User: The target is a LytTR family transcriptional regulator from Emticicia: METKIRKPHRTHTKLLFKASENIVRLEANINYTTFILNGGKQKVMSYTLKMYDTILPHSFIRVNRSCIVNVNFIANLNFDHKTVVLKDGTEILISRRRLEAVRQNTLAVA

The starting antibody Fv, with each chain numbered sequentially, is: VH: QVQLQQSGTELMRPGASVKISCKAFGYTFTKYEINWMKQRPGQGLDWIGYIDPLFGRTTNNRKFKGKATLTVDRSSSTAYMELSSLTSEDSAVYYCARSLPPPAAFDYWGQGTLVTVSA VL: DIVLTQSPTYLAVSLGQRATISCRASESVEYLDLEFLHWYQQKPGQPPKLLIYRGSELDSGIPARFSGSGSRTDFTLTINPVETDDVATYYCQQTLGKPQTFGSGTKLEIK

In silico complex, binder last:
Amino acid sequence: METKIRKPHRTHTKLLFKASENIVRLEANINYTTFILNGGKQKVMSYTLKMYDTILPHSFIRVNRSCIVNVNFIANLNFDHKTVVLKDGTEILISRRRLEAVRQNTLAVA
Amino acid sequence: QVQLQQSGTELMRPGASVKISCKAFGYTFTKYEINWMKQRPGQGLDWIGYIDPLFGRTTNNRKFKGKATLTVDRSSSTAYMELSSLTSEDSAVYYCARSLPPPAAFDYWGQGTLVTVSA
Amino acid sequence: DIVLTQSPTYLAVSLGQRATISCRASESVEYLDLEFLHWYQQKPGQPPKLLIYRGSELDSGIPARFSGSGSRTDFTLTINPVETDDVATYYCQQTLGKPQTFGSGTKLEIK
Repeated sequence: METKIRKPHRTHTKLLFKASENIVRLEANINYTTFILNGGKQKVMSYTLKMYDTILPHSFIRVNRSCIVNVNFIANLNFDHKTVVLKDGTEILISRRRLEAVRQNTLAVA
Repeated sequence: QVQLQQSGTELMRPGASVKISCKAFGYTFTKYEINWMKQRPGQGLDWIGYIDPLFGRTTNNRKFKGKATLTVDRSSSTAYMELSSLTSEDSAVYYCARSLPPPAAFDYWGQGTLVTVSA
Repeated sequence: DIVLTQSPTYLAVSLGQRATISCRASESVEYLDLEFLHWYQQKPGQPPKLLIYRGSELDSGIPARFSGSGSRTDFTLTINPVETDDVATYYCQQTLGKPQTFGSGTKLEIK
């Protein structure tokens, strides 16, 4: 019995490989990941945030358990207050254990 | 017109080092990773590693750790690979190629650089 | 390391017929329902040229007679119909695992 040829997963292909510059951040919601896009649109995927950690471009950094941000949308970083402020005004806390990794991965952008 | 232009043929002695260049044209250099491959005559392809031009970060095949060092010069849109302590086993054609991060196919390749290490 | 085994090593096909090239991975190259398996054509004295990416997506400018199929560990490149310009060596590549790896190649000739 022949297996049907699977179609490409166009949502992932478009988001991850062709339009990643439009992704502002990824947010965890239990077993789902929400992609928040520039302009405010959202796409929900049935994969956990952790599963994206290994395939996102280097401009994406994990800032806490529930959030990965695109450094190109960072408006302000405050390591004393452990916060990232995005260009859309969203304020996100950097977890204590991730402070050094965030510092290292944002040096080249500054 | 996207193009990767590599430096020319290198004739080297054992124990020397060589630095191969890969200059990018026609696209935003920092948007794509640069990968390096080795191909010995009549043989397949070995992936050496890649470098992220935006951050300068590398991921190397452990087979080439200590052998190949990857760098970039963002101001000239040029990637470099340095091969150290050359032996006859390093005689090959070396290619650079770009890919979108994260791991994606290599859509444009340089023309290749022949390195010959004479005994 | 993920080993990619191509078959056959050599393939002779009559002009106008179908060529089928297999690539089998020692581990799944599927992640998040995406296949990280790509196909390249290489002619003597030239760099490889991308044909198919992510298992089945045809690269821009590649003739529609090239197609890719398969998932996880078993992948196929199909050329139909074969033309004289298709004489080359074909490689599969996986980009999921580190190190990234290539298959050993399949040399296509016209019968």

Expert: All structures and binding changes here come from computer prediction, not from lab measurement.

User: What does light Pro99Val, in CDR-L3, do?

Expert: The modelled interaction is essentially unchanged. Neither version settles into a reliable position on the target, so there are no contacts to compare. The starting design remains the template, the best design so far, on which each step builds.

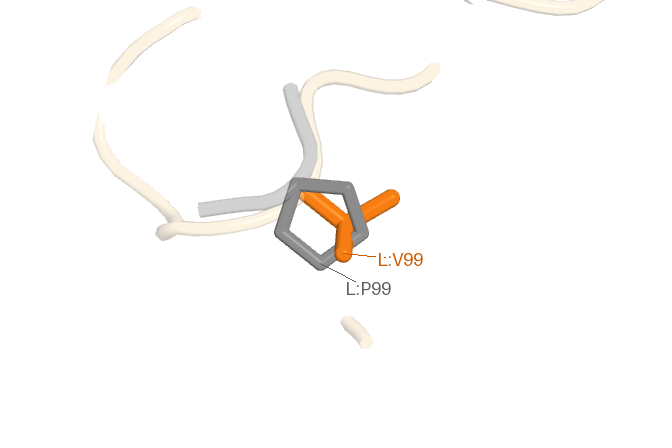
Light Pro99Val has no target residue close enough to draw; close-ups show old side chains in gray, new ones in orange and target residues in blue. These views use one predicted model apiece and draw its polar contacts as dashes; the description keeps to bonds found in a majority of the models.

User: And light Leu34Gly, in CDR-L1?

Expert: It is predicted to bind worse and is dropped. Glycine removes a hydrophobic side chain and loosens the backbone, but with both placements uncertain, any link to the outcome is a guess.

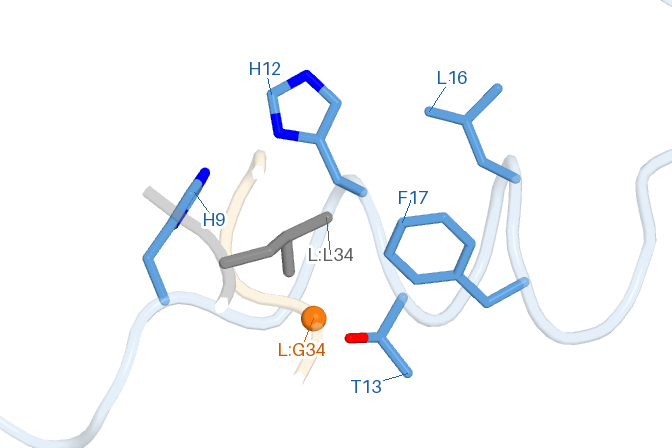
Light Leu34Gly is shown with target His12, Thr13, Leu16 and Phe17.

User: What about heavy Pro102Phe, in CDR-H3?

Expert: Predicted binding stays about level. Even with a large aromatic side chain in this loop, the antibody finds no dependable docking position, and the template stands.

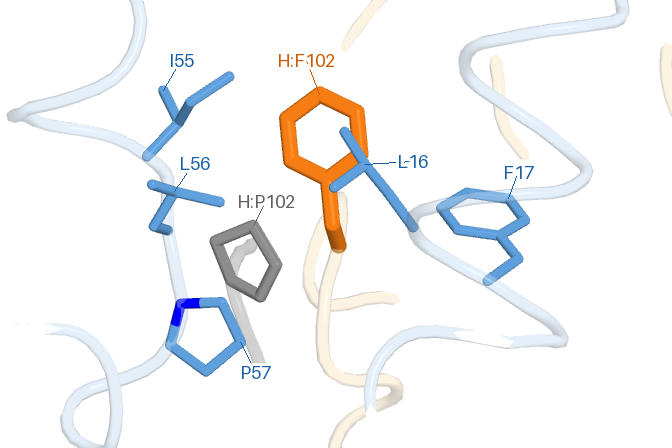
Heavy Pro102Phe appears beside target Leu16, Phe17, Ile55 and Pro57.

User: How does heavy Pro101Lys fare together with light Asp33Leu?

Expert: The modelled interaction gets weaker, so neither is kept. The pair adds a positive charge to CDR-H3 and removes a negative one from CDR-L1, but the complex is still too uncertain to say why it loses.

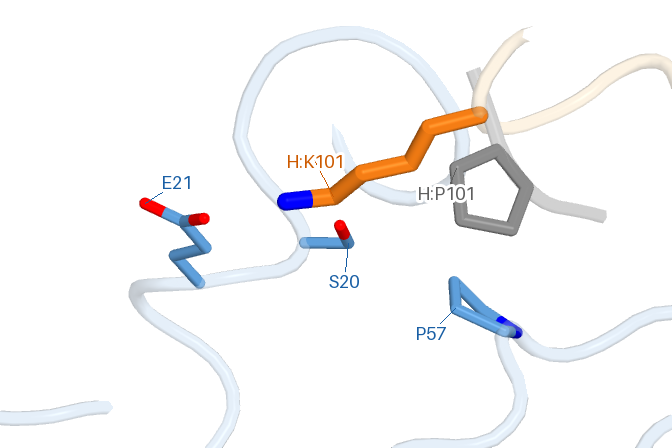
Heavy Pro101Lys is drawn with target Ser20, Glu21 and Pro57.

User: What happens with light Tyr31Lys and Leu32Ile?

Expert: This design is predicted to bind better and becomes the template. A credible complex now emerges. Light Lys31 lies against target Met51 and hydrogen-bonds to target Thr54, a job that suits a long hydrocarbon stem with a polar tip. Light Ile32 makes a backbone hydrogen bond to target His12 and nestles among target His12, Tyr47, Met51, Tyr52 and Ile55. That largely aromatic and hydrophobic patch plausibly welcomes a branched nonpolar side chain, though the two edits share the credit.

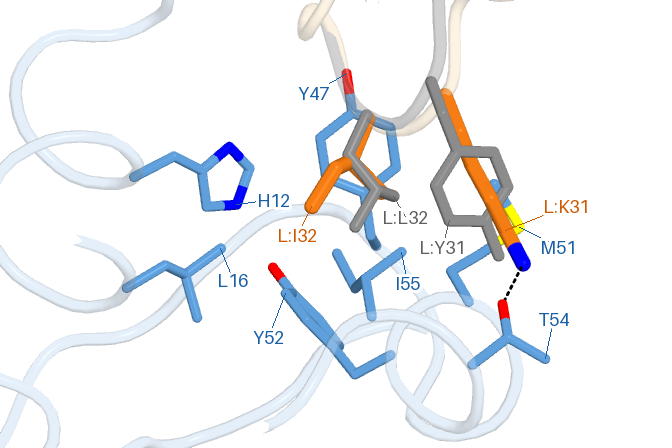
Light Tyr31Lys and Leu32Ile are shown with target His12, Tyr47, Met51, Tyr52, Thr54 and Ile55.

User: What does heavy Pro102Val do?

Expert: The modelled interaction gets stronger, and the edit joins the template. The proline touched target Phe17, Ile55, Leu56 and Pro57; the valine keeps Phe17 and Pro57 and reaches Leu16 in place of the other two. Heavy Leu100 and light Phe36 also come to rest on target Phe17, while light Asp33 loses its hydrogen bond to target Tyr47. Replacing the rigid proline may let the loops close around Phe17. Phenylalanine here brought no gain, but that was before the antibody had a settled position.

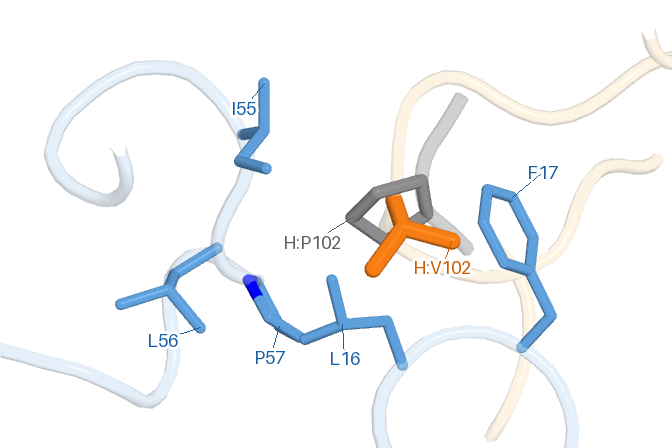
Heavy Pro102Val sits near target Leu16, Phe17, Ile55, Leu56 and Pro57.

User: And heavy Tyr50Thr with heavy Pro103Leu?

Expert: Predicted binding is far worse, and both are discarded. Heavy Tyr50, in CDR-H2, leaned on target His58 and hydrogen-bonded to it, while heavy Pro103 touched target Ile55. After the edits, no reliable complex forms. Disturbing two parts of the interface at once may be the cause, but their effects cannot be separated.

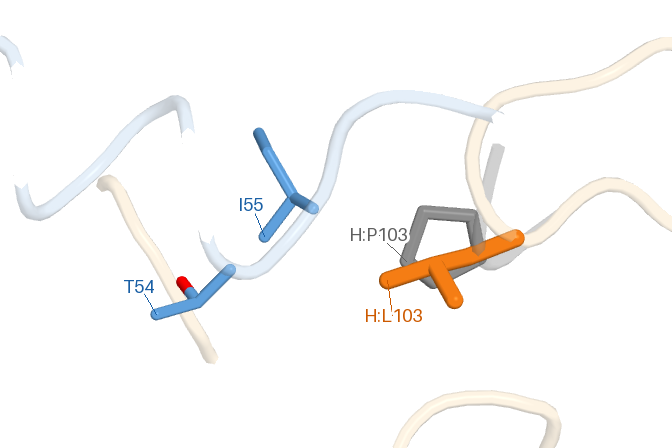
Heavy Pro103Leu is drawn next to target Thr54 and Ile55.

User: What about heavy Pro103Met with light Asp33Gln?

Expert: The modelled interaction holds about steady, so the template stays. Heavy Met103 covers target Ile55 as the proline did. Light Asp33 only grazed target Pro8, His9 and Tyr47, whereas the longer glutamine rests on His9 and hydrogen-bonds to the backbone of target Lys7 and, through its own backbone, to that of His9. Light Phe36 leaves target Phe17. Extra hydrogen bonds need not bring a net gain, perhaps because they replace bonds to water.

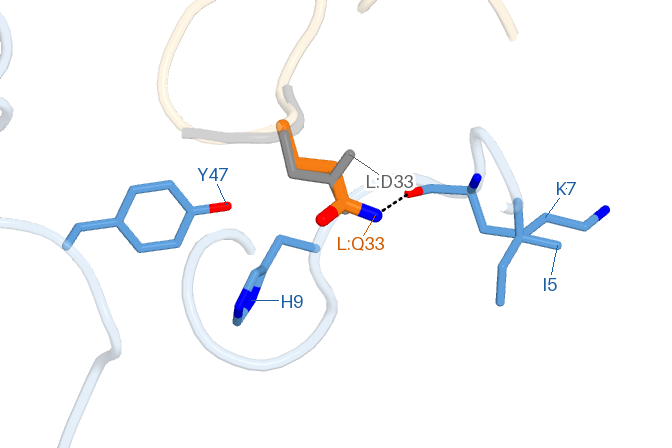
Light Asp33Gln is shown with target Ile5, Lys7, His9 and Tyr47.

User: How about heavy Pro103Ile with light Phe36Gln?

Expert: The pair is predicted to bind far worse and is rejected. The old residues touched target Ile55 and Phe17, respectively; now the antibody has no trustworthy placement. Polar glutamine may be a poor substitute for an aromatic ring beside this hydrophobic surface, or isoleucine may fit less easily than flexible methionine.

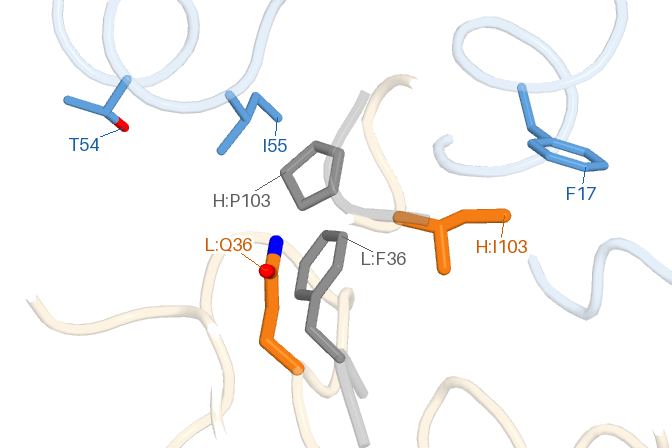
Heavy Pro103Ile and light Phe36Gln appear with target Phe17, Thr54 and Ile55.

User: What does light Arg54Lys, in CDR-L2, change?

Expert: It weakens the modelled interaction, so arginine stays. Lysine keeps the positive charge and still touches target Phe17, although light Phe36 loses its contact with that ring. Arginine's flat guanidinium group may lie against an aromatic face better than lysine's small amino group.

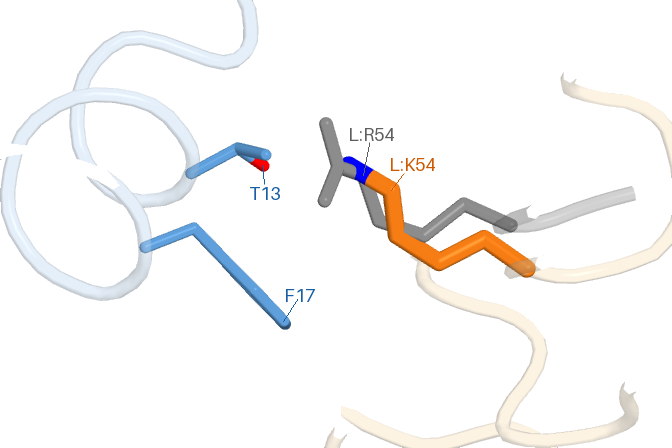
Light Arg54Lys is drawn with target Thr13 and Phe17.

User: And light Leu34Ile with light Pro99Thr?

Expert: Together they are predicted to bind better, giving a new template. Light residue 34 shifts from target His12 and Phe17 to target Thr13, while light residue 99 has no consistent target contact before or after. Isoleucine may suit this helix face, or threonine may act through loop shape; the contacts do not settle it. Light Phe36 again leaves target Phe17, so that contact seems dispensable.

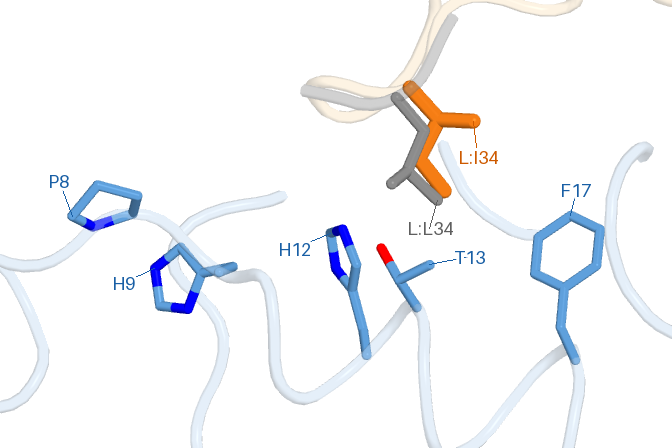
Light Leu34Ile is shown among target His9, His12, Thr13 and Phe17.

User: What happens with heavy Tyr50Glu, Phe55Ile and Leu100Phe, plus light Ile34Met?

Expert: The modelled interaction gets far weaker, and none is kept. Heavy Phe55 spanned target His58, Ser59, Val71 and Ala108, but isoleucine reaches only His58. Heavy Glu50 touches that histidine without the tyrosine's hydrogen bond. Heavy Phe100 stays on target Phe17, and light Met34 adds target Leu16 to Thr13.

Meanwhile, heavy Pro101 and Val102 both leave target Pro57, and Val102 leaves target Phe17 too. New hydrogen bonds from heavy Glu33, Asp52 and Thr59 to target His58 or Ser59 do not compensate. Lost hydrophobic packing is a likely cause, though no one edit can be blamed.

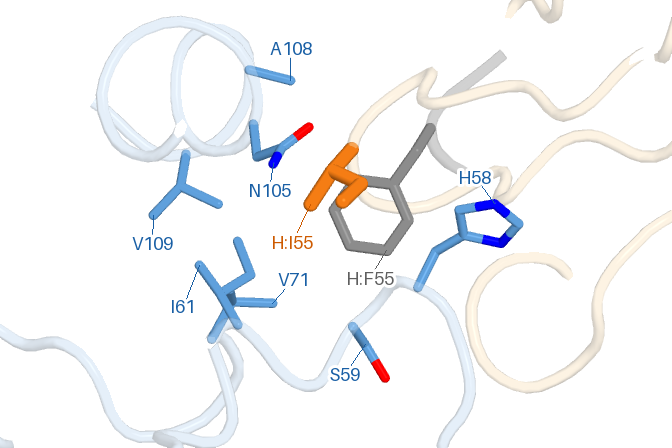
Heavy Phe55Ile is drawn with target His58, Ser59, Val71 and Ala108.

User: What about light Leu37Val?

Expert: It is predicted to bind far worse and is dropped. Neither side chain makes a lasting target contact, yet heavy Phe55, Pro103 and Ala104 lose their contacts with target Ser59, Ile55 and Phe17, respectively. Heavy Phe55 picks up target Thr106, and light Asp33 regains its hydrogen bond to target Tyr47. The leucine may support the binding loops from within the antibody, where the shorter valine could let them shift.

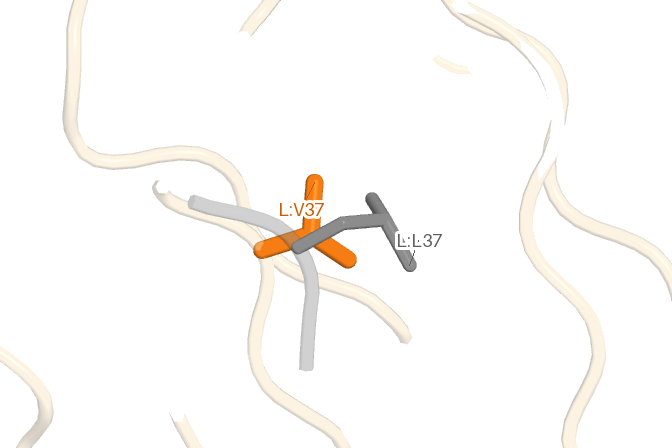
Light Leu37Val is shown with no target residue near enough to draw.

User: How do heavy Asp52Thr, Phe55Val and Pro101Ile fare with light Ile34Leu?

Expert: Predicted binding is far worse, so the template is retained. Heavy Asp52 hydrogen-bonded to target His58, heavy Phe55 covered the neighboring patch, heavy Pro101 met target Pro57, and light Ile34 met target Thr13. With all four replaced, the placement becomes unreliable. This is another large loss involving a smaller residue at heavy 55, which suggests the ring matters without proving it.

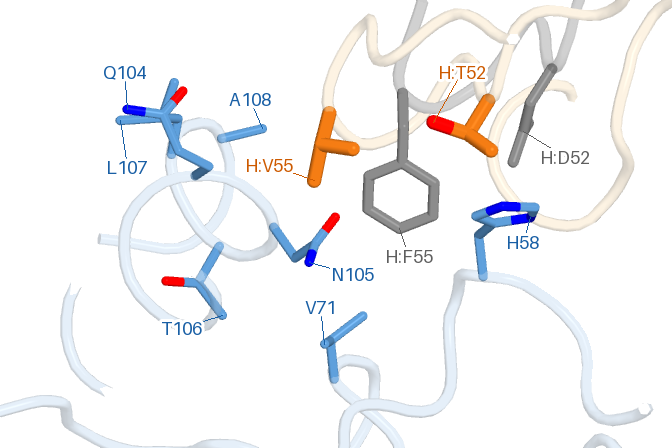
Heavy Asp52Thr and Phe55Val appear with target His58, Val71, Asn105 and Ala108.

User: And heavy Pro103Arg with heavy Ala104Ile?

Expert: The modelled interaction gets weaker, and both are set aside. The new residues keep the old contacts, with target Ile55 and Phe17 respectively, and the arginine adds a hydrogen bond to the backbone of target Thr54. However, heavy Leu100 leaves target Phe17, light Lys31 leaves target Ile55, and light Ile34 leaves target Thr13. The added bulk may push neighboring residues off the target.

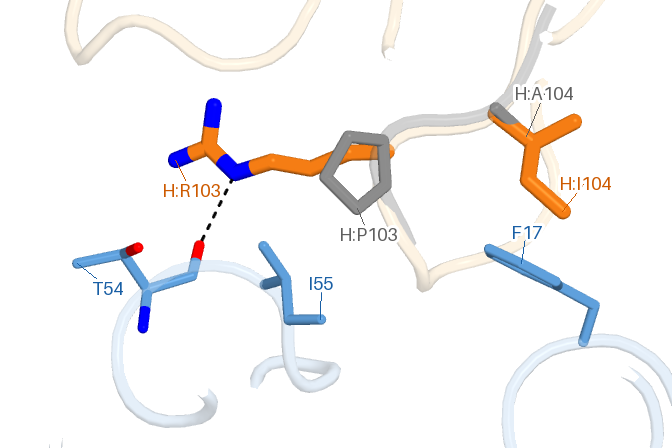
Heavy Pro103Arg and Ala104Ile are shown with target Phe17, Thr54 and Ile55.

User: What does light Arg54Asn do?

Expert: It is predicted to bind far worse, so arginine stays. The arginine lay against target Phe17, whereas the short, neutral asparagine only brushes target Thr13 and Phe17. Light Lys31 and Ile34 lose target Ile55 and Thr13, respectively, although light Asp33 hydrogen-bonds to target Tyr47. Together with the smaller loss for lysine, this suggests that reach and charge help, and that arginine's flat tip adds something more.

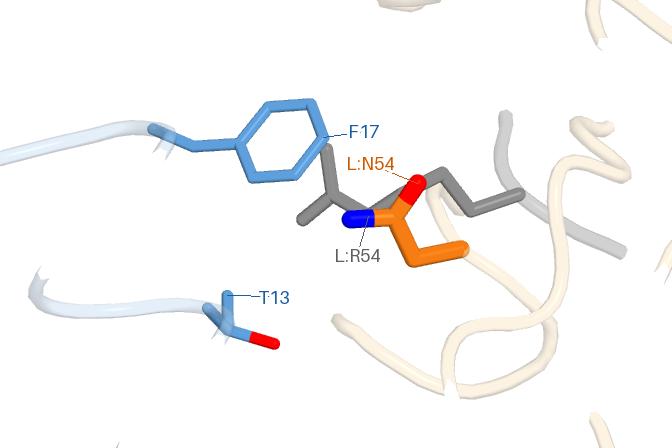
Light Arg54Asn sits beside target Thr13 and Phe17.

User: What about heavy Glu33Asp, Tyr50Leu and Ala104Ser, with light Asp59Glu?

Expert: The modelled interaction gets stronger, and all four enter the template. In CDR-H1, heavy Glu33 hardly reached target His58, but the shorter aspartate sits against it and forms a hydrogen bond. Heavy Leu50 gives up the tyrosine's packing and hydrogen bond to that histidine, while heavy Pro101 gains contact with it. Heavy Ser104 stays small and on target Phe17, and light residue 59 has no regular target contact in either form. Aspartate seems to take over as the histidine's partner, though no edit is isolated.

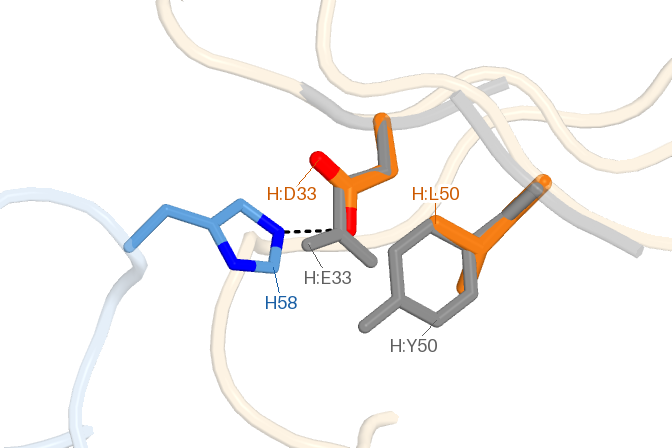
Heavy Glu33Asp and Tyr50Leu are drawn with target His58.

User: Which design is best overall?

Expert: That template, which is predicted to bind far better than the start, with moderate confidence in its interface. It carries heavy Glu33Asp, Tyr50Leu, Pro102Val and Ala104Ser, and light Tyr31Lys, Leu32Ile, Leu34Ile, Asp59Glu and Pro99Thr.

Its sequence is: VH: QVQLQQSGTELMRPGASVKISCKAFGYTFTKYDINWMKQRPGQGLDWIGLIDPLFGRTTNNRKFKGKATLTVDRSSSTAYMELSSLTSEDSAVYYCARSLPVPSAFDYWGQGTLVTVSA VL: DIVLTQSPTYLAVSLGQRATISCRASESVEKIDIEFLHWYQQKPGQPPKLLIYRGSELESGIPARFSGSGSRTDFTLTINPVETDDVATYYCQQTLGKTQTFGSGTKLEIK

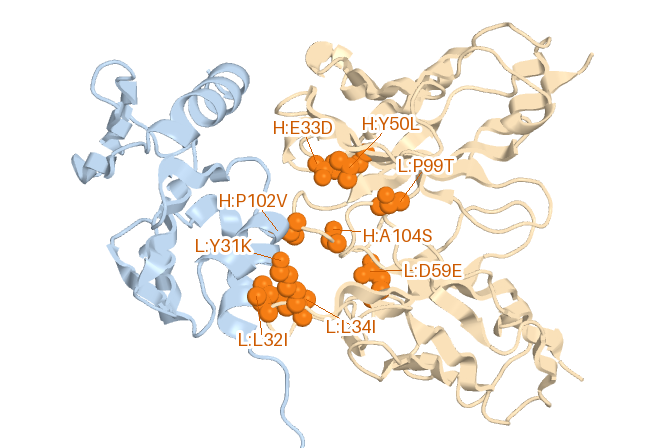
The final complex shows the target in pale blue, the antibody in pale orange and side chains that differ from the start as orange spheres.

User: What does this target want from a binder?

Expert: The predictions favor close, largely hydrophobic packing around target Phe17, supplied by heavy Leu100, Val102 and Ser104 and light Ile34 and Arg54. The valine and arginine have the clearest support, from single edits. The patch around target Tyr47, Met51, Tyr52 and Ile55 appears to suit branched, nonpolar light Ile32, with long light Lys31 reaching target Thr54 and heavy Pro103 and light Phe36 touching Ile55.

At target His58, the favored arrangement is a hydrogen bond from short, acidic heavy Asp33, with heavy Asp52 and Pro101 alongside. Aromatic heavy Phe55 stretches from there to target Ser59, Ala108 and Val109, and heavy Arg57 hydrogen-bonds to target Asn105.

The predictions argue against replacing light Arg54 with lysine or asparagine, or shortening light Leu37 despite its lack of target contact. Less certainly, they disfavor shrinking heavy Phe55, making light residue 36 polar, enlarging heavy residues 103 and 104 together, and gaining hydrogen bonds at the expense of hydrophobic packing.